A phenylalanine in a helix near the N-terminus is the most distinctive residue of this site on the target, an ArsR family transcriptional regulator from Planctomycetota. The binder is a nanobody, numbered sequentially along its chain rather than by an antibody scheme. All structures and outcomes are computed, and none has been confirmed by experiment.

Target: MTGDSQAGFCARLLRVLADHTRLRVVRMLLDGERRAGEIGRRLGIEKTLLSHHLRVLREAGVVVGRRVGKSVVYSLAPAMRTTAQRAAIDLGCCRLQFDQDGTPAGTSAAKREGTAQ

Starting nanobody: QVQLVESGGGLVQAGGSLRLSCAASGFTSSNYIYAWYRQAPGKEREWVAAINLRWGITRYADSVKGRFTISRDNAKNTVYLQMNSLKPEDTAVYYCNVTDLAREDPDNDYWGQGTQVTVSA

In silico complex, binder last:
């Protein structure tokens, strides 16, 4: 494996994440797994378009899917999560840190609206 | 379909080494992520290491960096976890997991049955 191979892989991941919808999906999944239907409802995205974005993320290795009944539950691929940061994804070459509200989720995570979240 | 067979577990003294193997059969694409997970008694299963076979990119959990190495033998469709400098806290059942990134079905990962690793003081 060469430095060119790692740079190519990193650039590919960044291009996948440089999409408004896919970035919103990833940010939602930082908080835990979600059913595909819930993702679509929360983001206001019609089913076919969402399926396309989830497939792109899945094929890039950013998310994984698991069938539960007739639904698919999505989560971040384990390698993309960090154990030290709840609002970040680890691309290997770099980490993308997302802003959170001023309250750590663990202390006020009852819900966001209720804050649901 | 993809079938996974882990091997190489056992009992070892602290400071020792083991090499786990995960042999996969049923490959129909070249775009897989192999991962190792472990589960100690009374704890949740945790991710340990992964290799993206297409790109050769390896990743490790912080708790094992520098001690464990994931590698592959493309000719045998086998992935290895070389575990050095083993500690009692590495004691767990180790599971192989494969994700088929090329599969259109979203339910695209597979699990082995696990192999026990026990590290004595």
């Amino acid at each position: 494996m060469t430095g060119d191979s790692q740079a190519g892989f990193c650039a590919r991941l960044l291009r996948v994440l440089a999409d408004h919808t896919r970035l919103r999906v990833v940010r939602m999944l930082l908080d835990g797994e979600r059913r595909a239907g819930e993702i679509g409802r929360r983001l206001g995205i019609e089913k076919t378009l969402l399926s396309h974005h989830l497939r792109v993320l899945r094929e890039a290795g950013v998310v994984v899917g698991r069938r539960v009944g007739k639904s698919v539950v999505y989560s971040l691929a384990p390698a993309m999560r960090t154990t030290a940061q709840r609002a970040a994804i680890d691309l290997g070459c770099c980490r993308l840190q997302f802003d959170q509200d001023g309250t750590p989720a663990g202390t006020s995570a009852a819900k966001r609206e209720g804050t649901a979240q | 379909q993809v079938q996974l067979v882990e091997s190489g577990g056992g009992l070892v003294q602290a400071g020792g080494s083991l090499r786990l193997s995960c042999a996969a059969s049923g490959f129909t694409s070249s775009n897989y992520i192999y991962a190792w997970y472990r589960q100690a008694p009374g704890k949740e299963r945790e991710w340990v290491a992964a290799i993206n076979l297409r790109w050769g990119i390896t990743r490790y959990a912080d708790s094992v960096k520098g001690r464990f190495t994931i590698s592959r033998d493309n000719a045998k469709n086998t992935v290895y976890l070389q575990m050095n400098s083993l500690k009692p806290e590495d004691t767990a059942v180790y599971y192989c997991n494969v994700t088929d990134l090329a599969r259109e079905d979203p339910d695209n990962d597979y699990w082995g049955q696990g192999t026990q690793v026990t590290v004595s003081a």

That phenylalanine, target F9, lies against W55 and I57 of the binder's CDR2. Binder R59 hydrogen-bonds to the backbone of target A79, D90 and L91, while framework residues Y37 and W47 cover target P78. CDR3 reaches a basic region that includes target R55, R58 and R67. Each trial is compared with the working design, the best so far, and mutations always refer to the binder.

Trial 1 introduces I57R and R59Y, and predicted binding is sharply reduced. The variant has no reliable pose. I57 offered a nonpolar surface to target M1, Q6 and F9, which a charged arginine probably suits less well, and tyrosine cannot reproduce the hydrogen-bonding pattern of binder R59. Either change could be responsible.

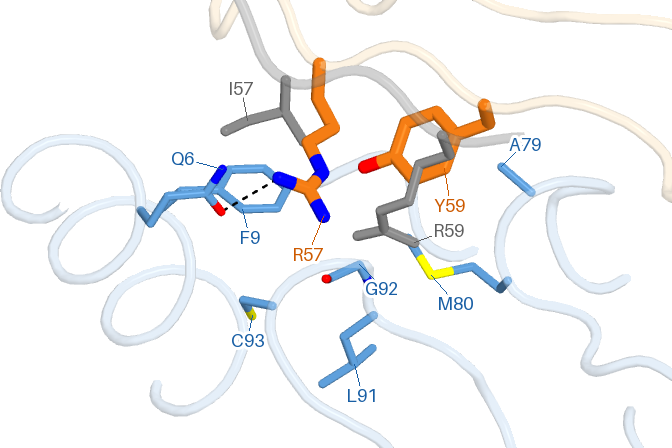
R59Y and I57R near target F9, A79 and L91, with old side chains in gray, new ones in orange and target residues in blue. Each close-up shows one of several predicted models, with close polar atoms joined by dashes; the text follows the consensus of the predictions, so the two can differ.

Trial 2, with N52M, W55V and L101E, gives a much poorer predicted binder. Its placement on the target is uncertain. Valine is probably too small to replace the indole lying across target G8, F9 and R12, and glutamate puts a charge where leucine met target G61. The replaced N52 only grazed target F9.

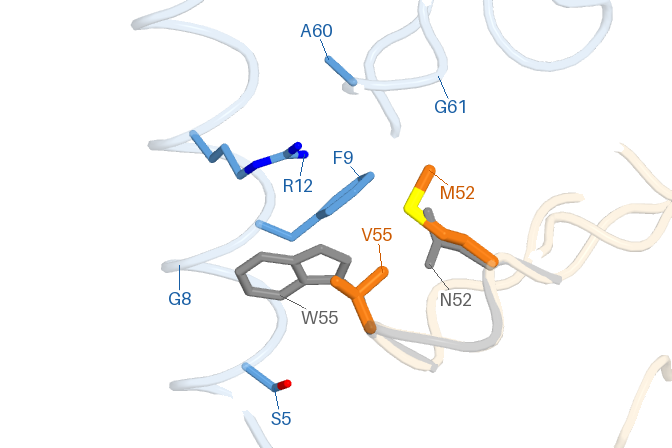
W55V and N52M, overlaid on the earlier pose, near target G8, F9 and R12.

In trial 3, L101Y and R103L are predicted to destabilize the complex greatly. No dependable pose emerges. Binder R103 scarcely reached target R58, whereas L101 rested on target G61, so a poor fit of the larger ring is one possible cause.

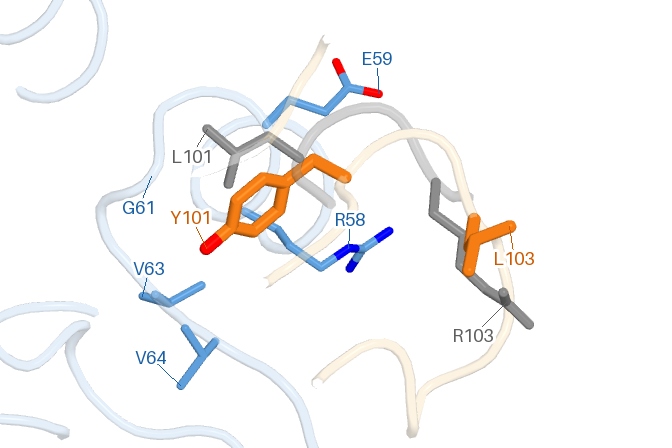
L101Y and R103L, overlaid on the earlier pose, near target R58, E59 and G61.

The trial 4 variant, carrying I57L, T99S and L101R, is expected to be a far weaker binder. It cannot be placed with confidence. T99 had no persistent contact, which points tentatively to the reshaped side chain beside target F9 or the new charge beside target G61.

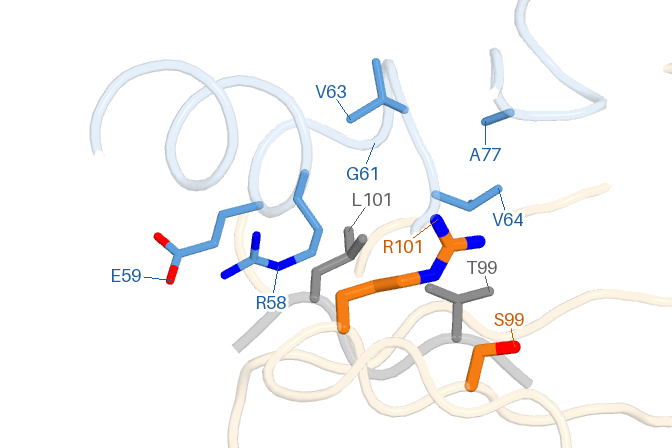
L101R and T99S near target R58, G61 and V64.

Trial 5 makes D107T and N108S, and predicted binding is essentially unchanged. Aspartate 107 of the binder lay against target R67, and threonine extends this contact to target R66 and V72, while serine gives up the faint contacts of N108. The extra packing brings no net gain, and the starting nanobody remains the working design.

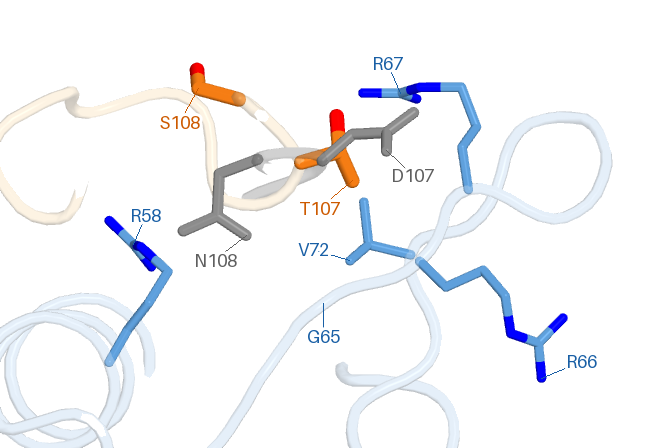
D107T and N108S near target R66, R67 and V72.

The pairing of I57T and D109L in trial 6 is predicted to be strongly deleterious. The pose becomes unreliable. D109 had no lasting contact, so the likelier cause is the polar hydroxyl introduced where isoleucine covered target F9.

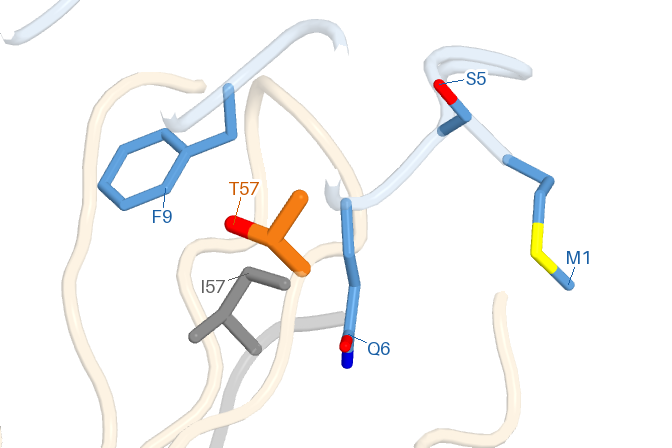
I57T near target M1, Q6 and F9.

With W55F, G56R and R59Y, trial 7 yields a much poorer predicted binder. Again there is no trustworthy pose. The ring on target F9 and R12 shrinks, a glycine near target M1 gains a long side chain, and the arginine that bonded to the target backbone is removed. These effects cannot be separated.

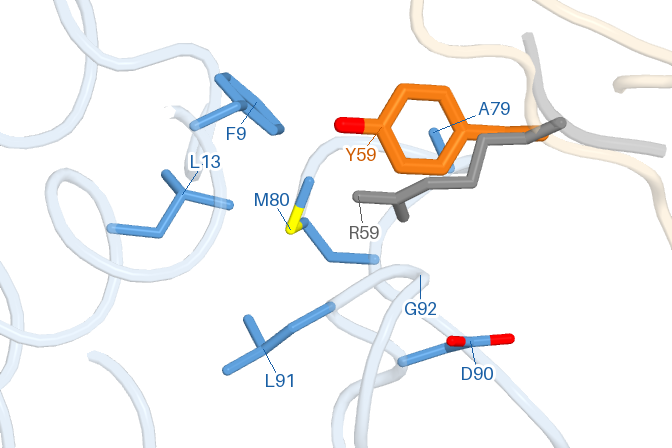
R59Y near target A79, D90 and L91.

Trial 8 combines N52Y, I57V and R103E, and predicted binding is greatly improved. Where asparagine only brushed target F9, tyrosine packs against F9, G61 and A79 and hydrogen-bonds to the G61 backbone. Valine keeps a nonpolar contact with F9. Binder E103 forms a backbone hydrogen bond to target R58, and its negative charge plausibly suits this basic region. Elsewhere, binder N31 bonds to the backbone of target E59, and binder T58 makes a backbone bond to target Q6. The gain belongs to the mutations jointly, and all three enter the working design.

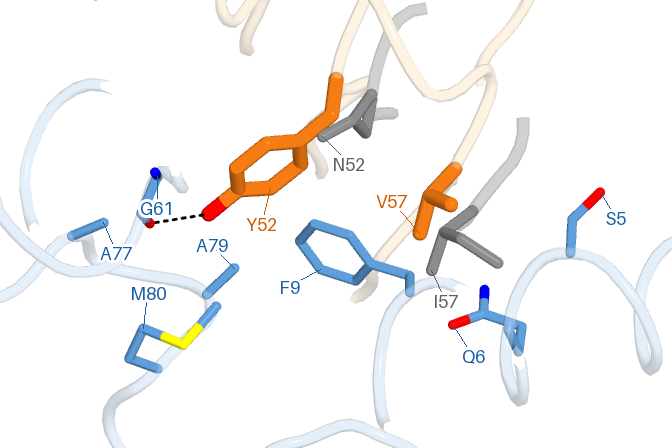
N52Y and I57V near target F9, G61 and A79.

In trial 9, A102E and E104D are predicted to be neutral. Both positions previously made only glancing contact. Binder D104 now forms salt bridges with target R55 and R58, but binder E102 sits against the like-charged target E59. Attraction and repulsion may cancel, and neither mutation is kept.

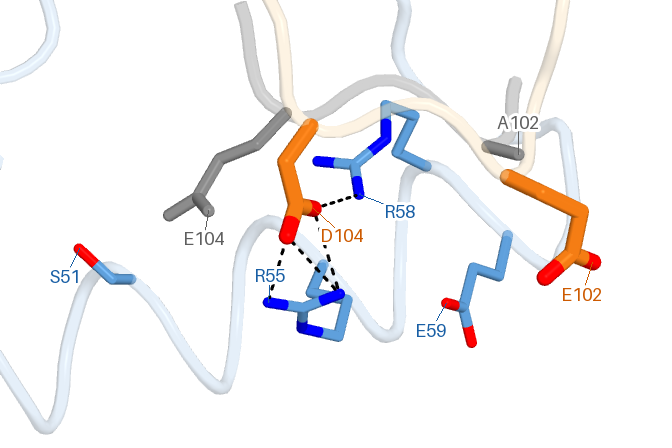
E104D and A102E near target R55, R58 and E59.

Trial 10 introduces D100G and D109V, which are predicted to stabilize the complex. The contacts explain little: neither aspartate engaged the target steadily, glycine does not either, and valine only skims target G65 and R66. Binder E103 even loses its backbone bond to target R58. A change in the conformational preferences of CDR3 is possible. Both mutations are carried forward.

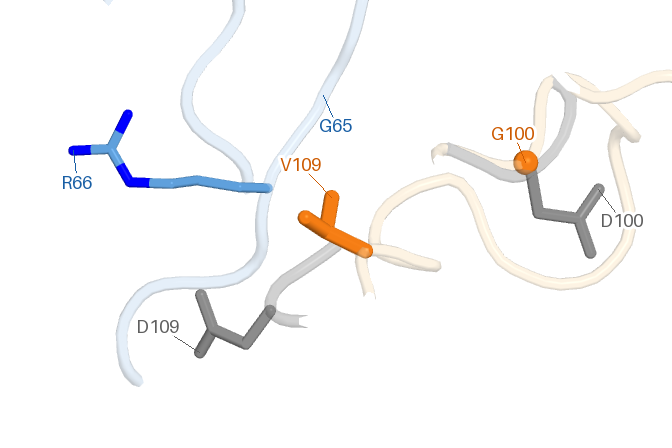
D109V and D100G, with target G65 and R66.

After R59A and E103D in trial 11, the nanobody is expected to be a far weaker binder. No convincing pose remains. Alanine cannot supply the arginine's bonds to the backbone of target A79, D90 and L91. The shorter aspartate may also miss the salt bridge that binder E103 makes with target R55 in the working design.

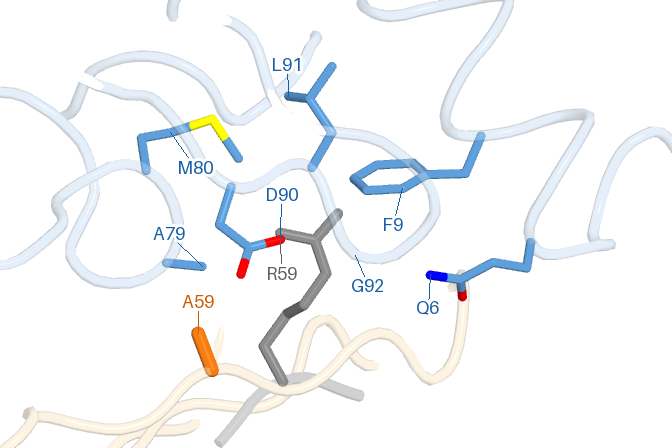
R59A near target A79, D90 and L91.

Trial 12 tests W55G and T99I, and predicted binding is heavily reduced. Tryptophan covered target F9, R12 and A60, whereas glycine makes only a marginal contact with target M1. Isoleucine rests on target V64 just as threonine did, so the missing indole is the more plausible cause.

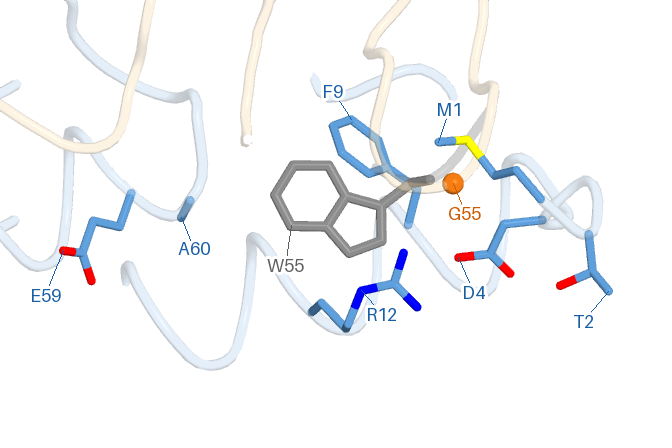
W55G near target M1, F9, R12 and A60.

The mutations of trial 13, I33L and T99H, are predicted to be beneficial. Leucine in CDR1 keeps light contact with target V64 and A77 and now also approaches P78. Histidine takes over the contact with V64. Binder Y37 regains its packing on target P78 and binder V109 settles against target R66, although L101 leaves target G61. A closer fit around this largely nonpolar patch may account for the gain, and both join the working design.

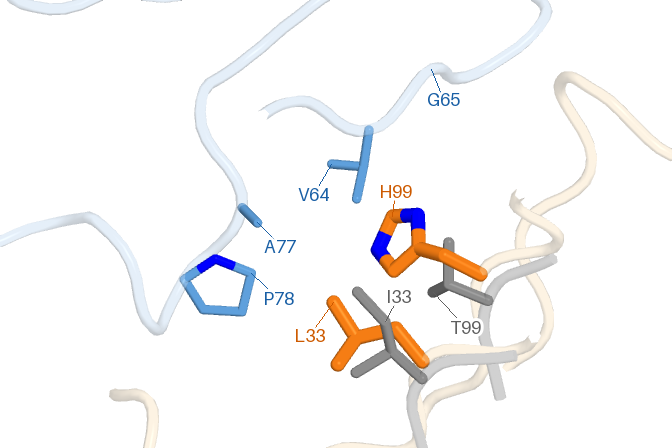
I33L and T99H near target V64, A77 and P78.

Trial 14 carries Y52L, R59N and L101R and is a much poorer predicted binder. Its pose is unresolved. Leucine lacks the tyrosine's ring and hydroxyl beside target F9 and G61, and asparagine is probably too short to stand in for binder R59. Arginine at binder position 101 also places a positive charge where leucine lay on target R58.

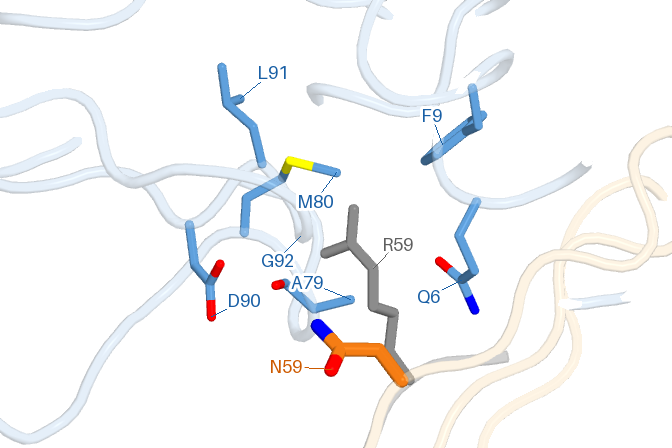
R59N, overlaid on the earlier pose, near target A79, D90 and L91.

In trial 15, T58Q, H99F and A102K are predicted to destabilize the complex. Phenylalanine extends from target V64 to P78, and binder K102 adds a backbone bond to target R58. However, glutamine trades the backbone bond with target Q6 for packing on M1. Binder N31 releases target E59, and binder R59 exchanges its bond to target L91 for a salt bridge with D90. The losses apparently outweigh the additions.

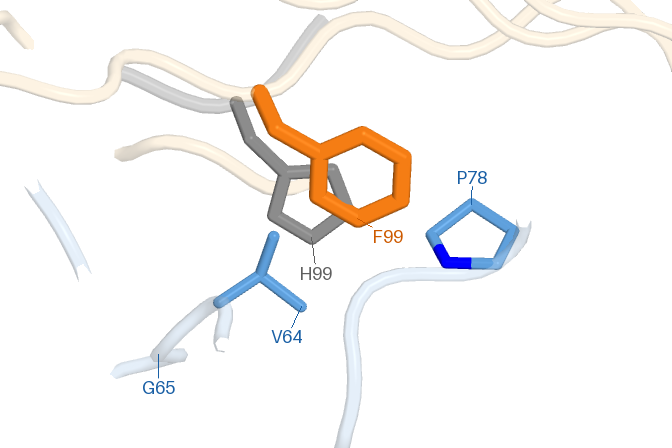
H99F near target V64, G65 and P78.

N31L, L101I and E103Q, the mutations of trial 16, are predicted to be highly deleterious. The leucine side chain cannot replace the asparagine's hydrogen bond to the backbone of target E59. Isoleucine loses the packing on target R58, and glutamine has no steady partner. A new salt bridge from binder D105 to target R67 evidently does not compensate.

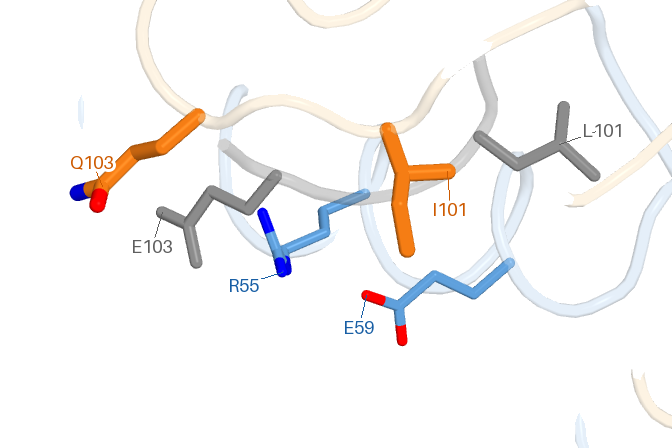
L101I and E103Q near target R55 and E59, with the earlier binder overlaid on the new pose.

Trial 17 makes Y52W, L101Y and N108T, and predicted binding is markedly reduced. Tryptophan still meets target F9 but shifts toward A79 and M80, giving up the hydrogen bond to G61. Binder Y101 only grazes target R58 and E59, and T108 adds little. Binder N31 and T58 also lose their hydrogen bonds, suggesting that the bulkier rings disturb the wider fit.

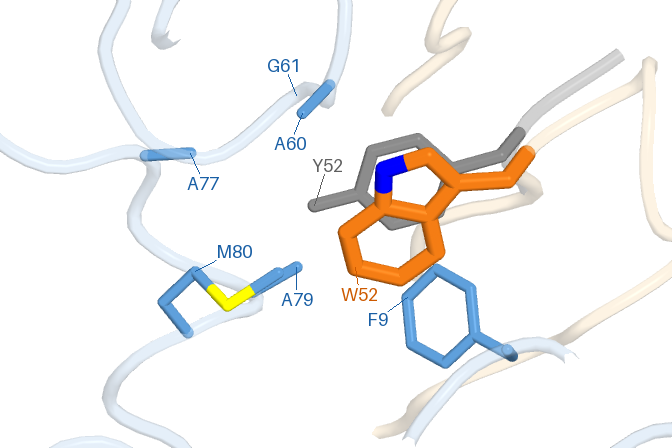
Y52W near target F9, G61, A79 and M80.

The trial 18 variant, with L33D and D107S, is expected to be a much weaker binder. Serine loses the salt bridge to target R67, and binder D33 does not engage the nonpolar patch at target V64, A77 and P78. Binder Y52 also disengages from target G61. Since D107T was tolerated in an earlier background, the charge at position 33 may matter more, though neither mutation is tested alone.

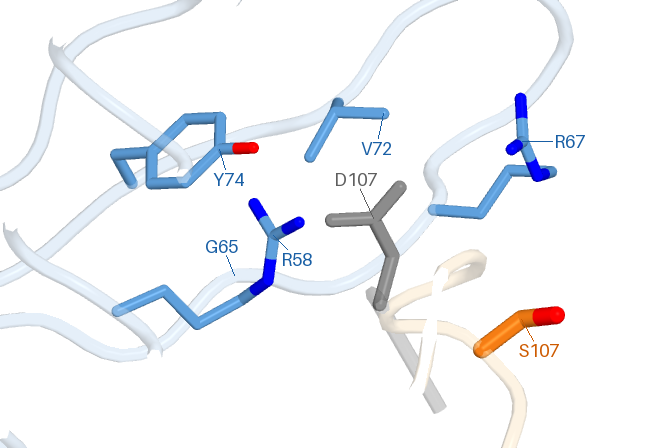
D107S near target R58, R67 and V72.

With L101K and P106H in trial 19, predicted binding is greatly reduced. Proline had no stable contact in the working design, and histidine gains packing on target R66, R67 and V72 and a backbone bond to R58. Lysine, however, loses the leucine's packing on that arginine, perhaps through repulsion. The bonds from binder N31 to target E59 and from binder R59 to target L91 also disappear.

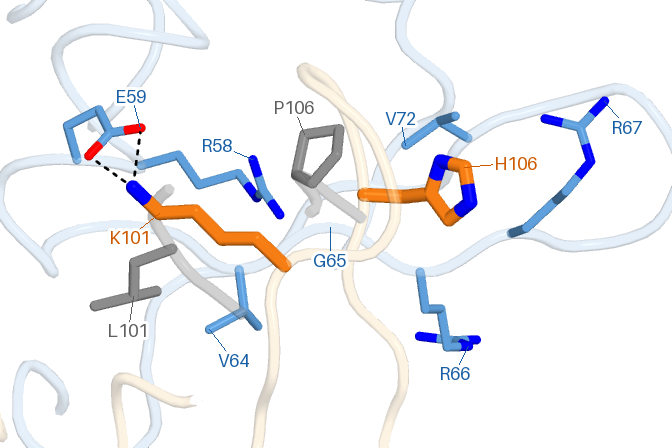
P106H and L101K near target R58, R66, R67 and V72.

The best design overall is that of trial 13, which carries I33L, N52Y, I57V, T99H, D100G, R103E and D109V. It is a far better predicted binder than the starting nanobody, and its interface is modelled with confidence.

Final nanobody: QVQLVESGGGLVQAGGSLRLSCAASGFTSSNYLYAWYRQAPGKEREWVAAIYLRWGVTRYADSVKGRFTISRDNAKNTVYLQMNSLKPEDTAVYYCNVHGLAEEDPDNVYWGQGTQVTVSA

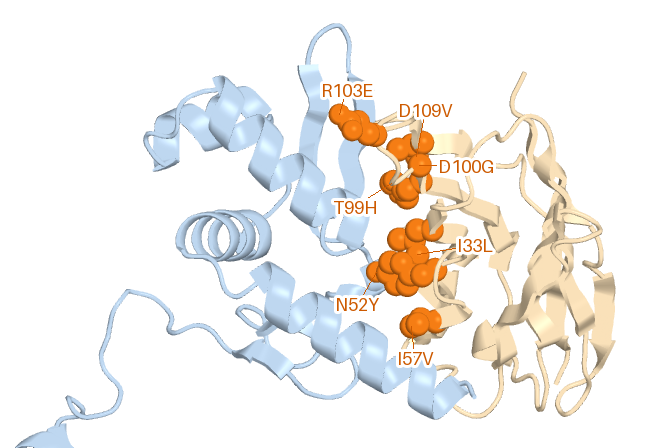
The final complex, with the target in pale blue, the binder in pale orange and side chains that differ from the start as orange spheres.

The predictions favor a binder that surrounds target F9 with CDR2: tryptophan at position 55, a small nonpolar valine at 57, and a tyrosine at 52 that also bonds to the backbone of target G61. They favor further hydrogen bonds to the target backbone, from binder R59 to A79, D90 and L91 and from binder N31 to E59. Binder Y37 and W47 cover target P78, with L33 and H99 near target V64. Along the basic region, the preferred arrangement has binder L101 against target R58, an acidic residue at 103, and binder D107 and V109 facing target R67 and R66.

Every variant that replaces binder W55, R59 or L101 is a much poorer predicted binder, although each carries other mutations too. The predictions also argue against polar or charged side chains at binder positions 57 and 33, and against adding CDR3 contacts at the cost of existing hydrogen bonds to the target backbone.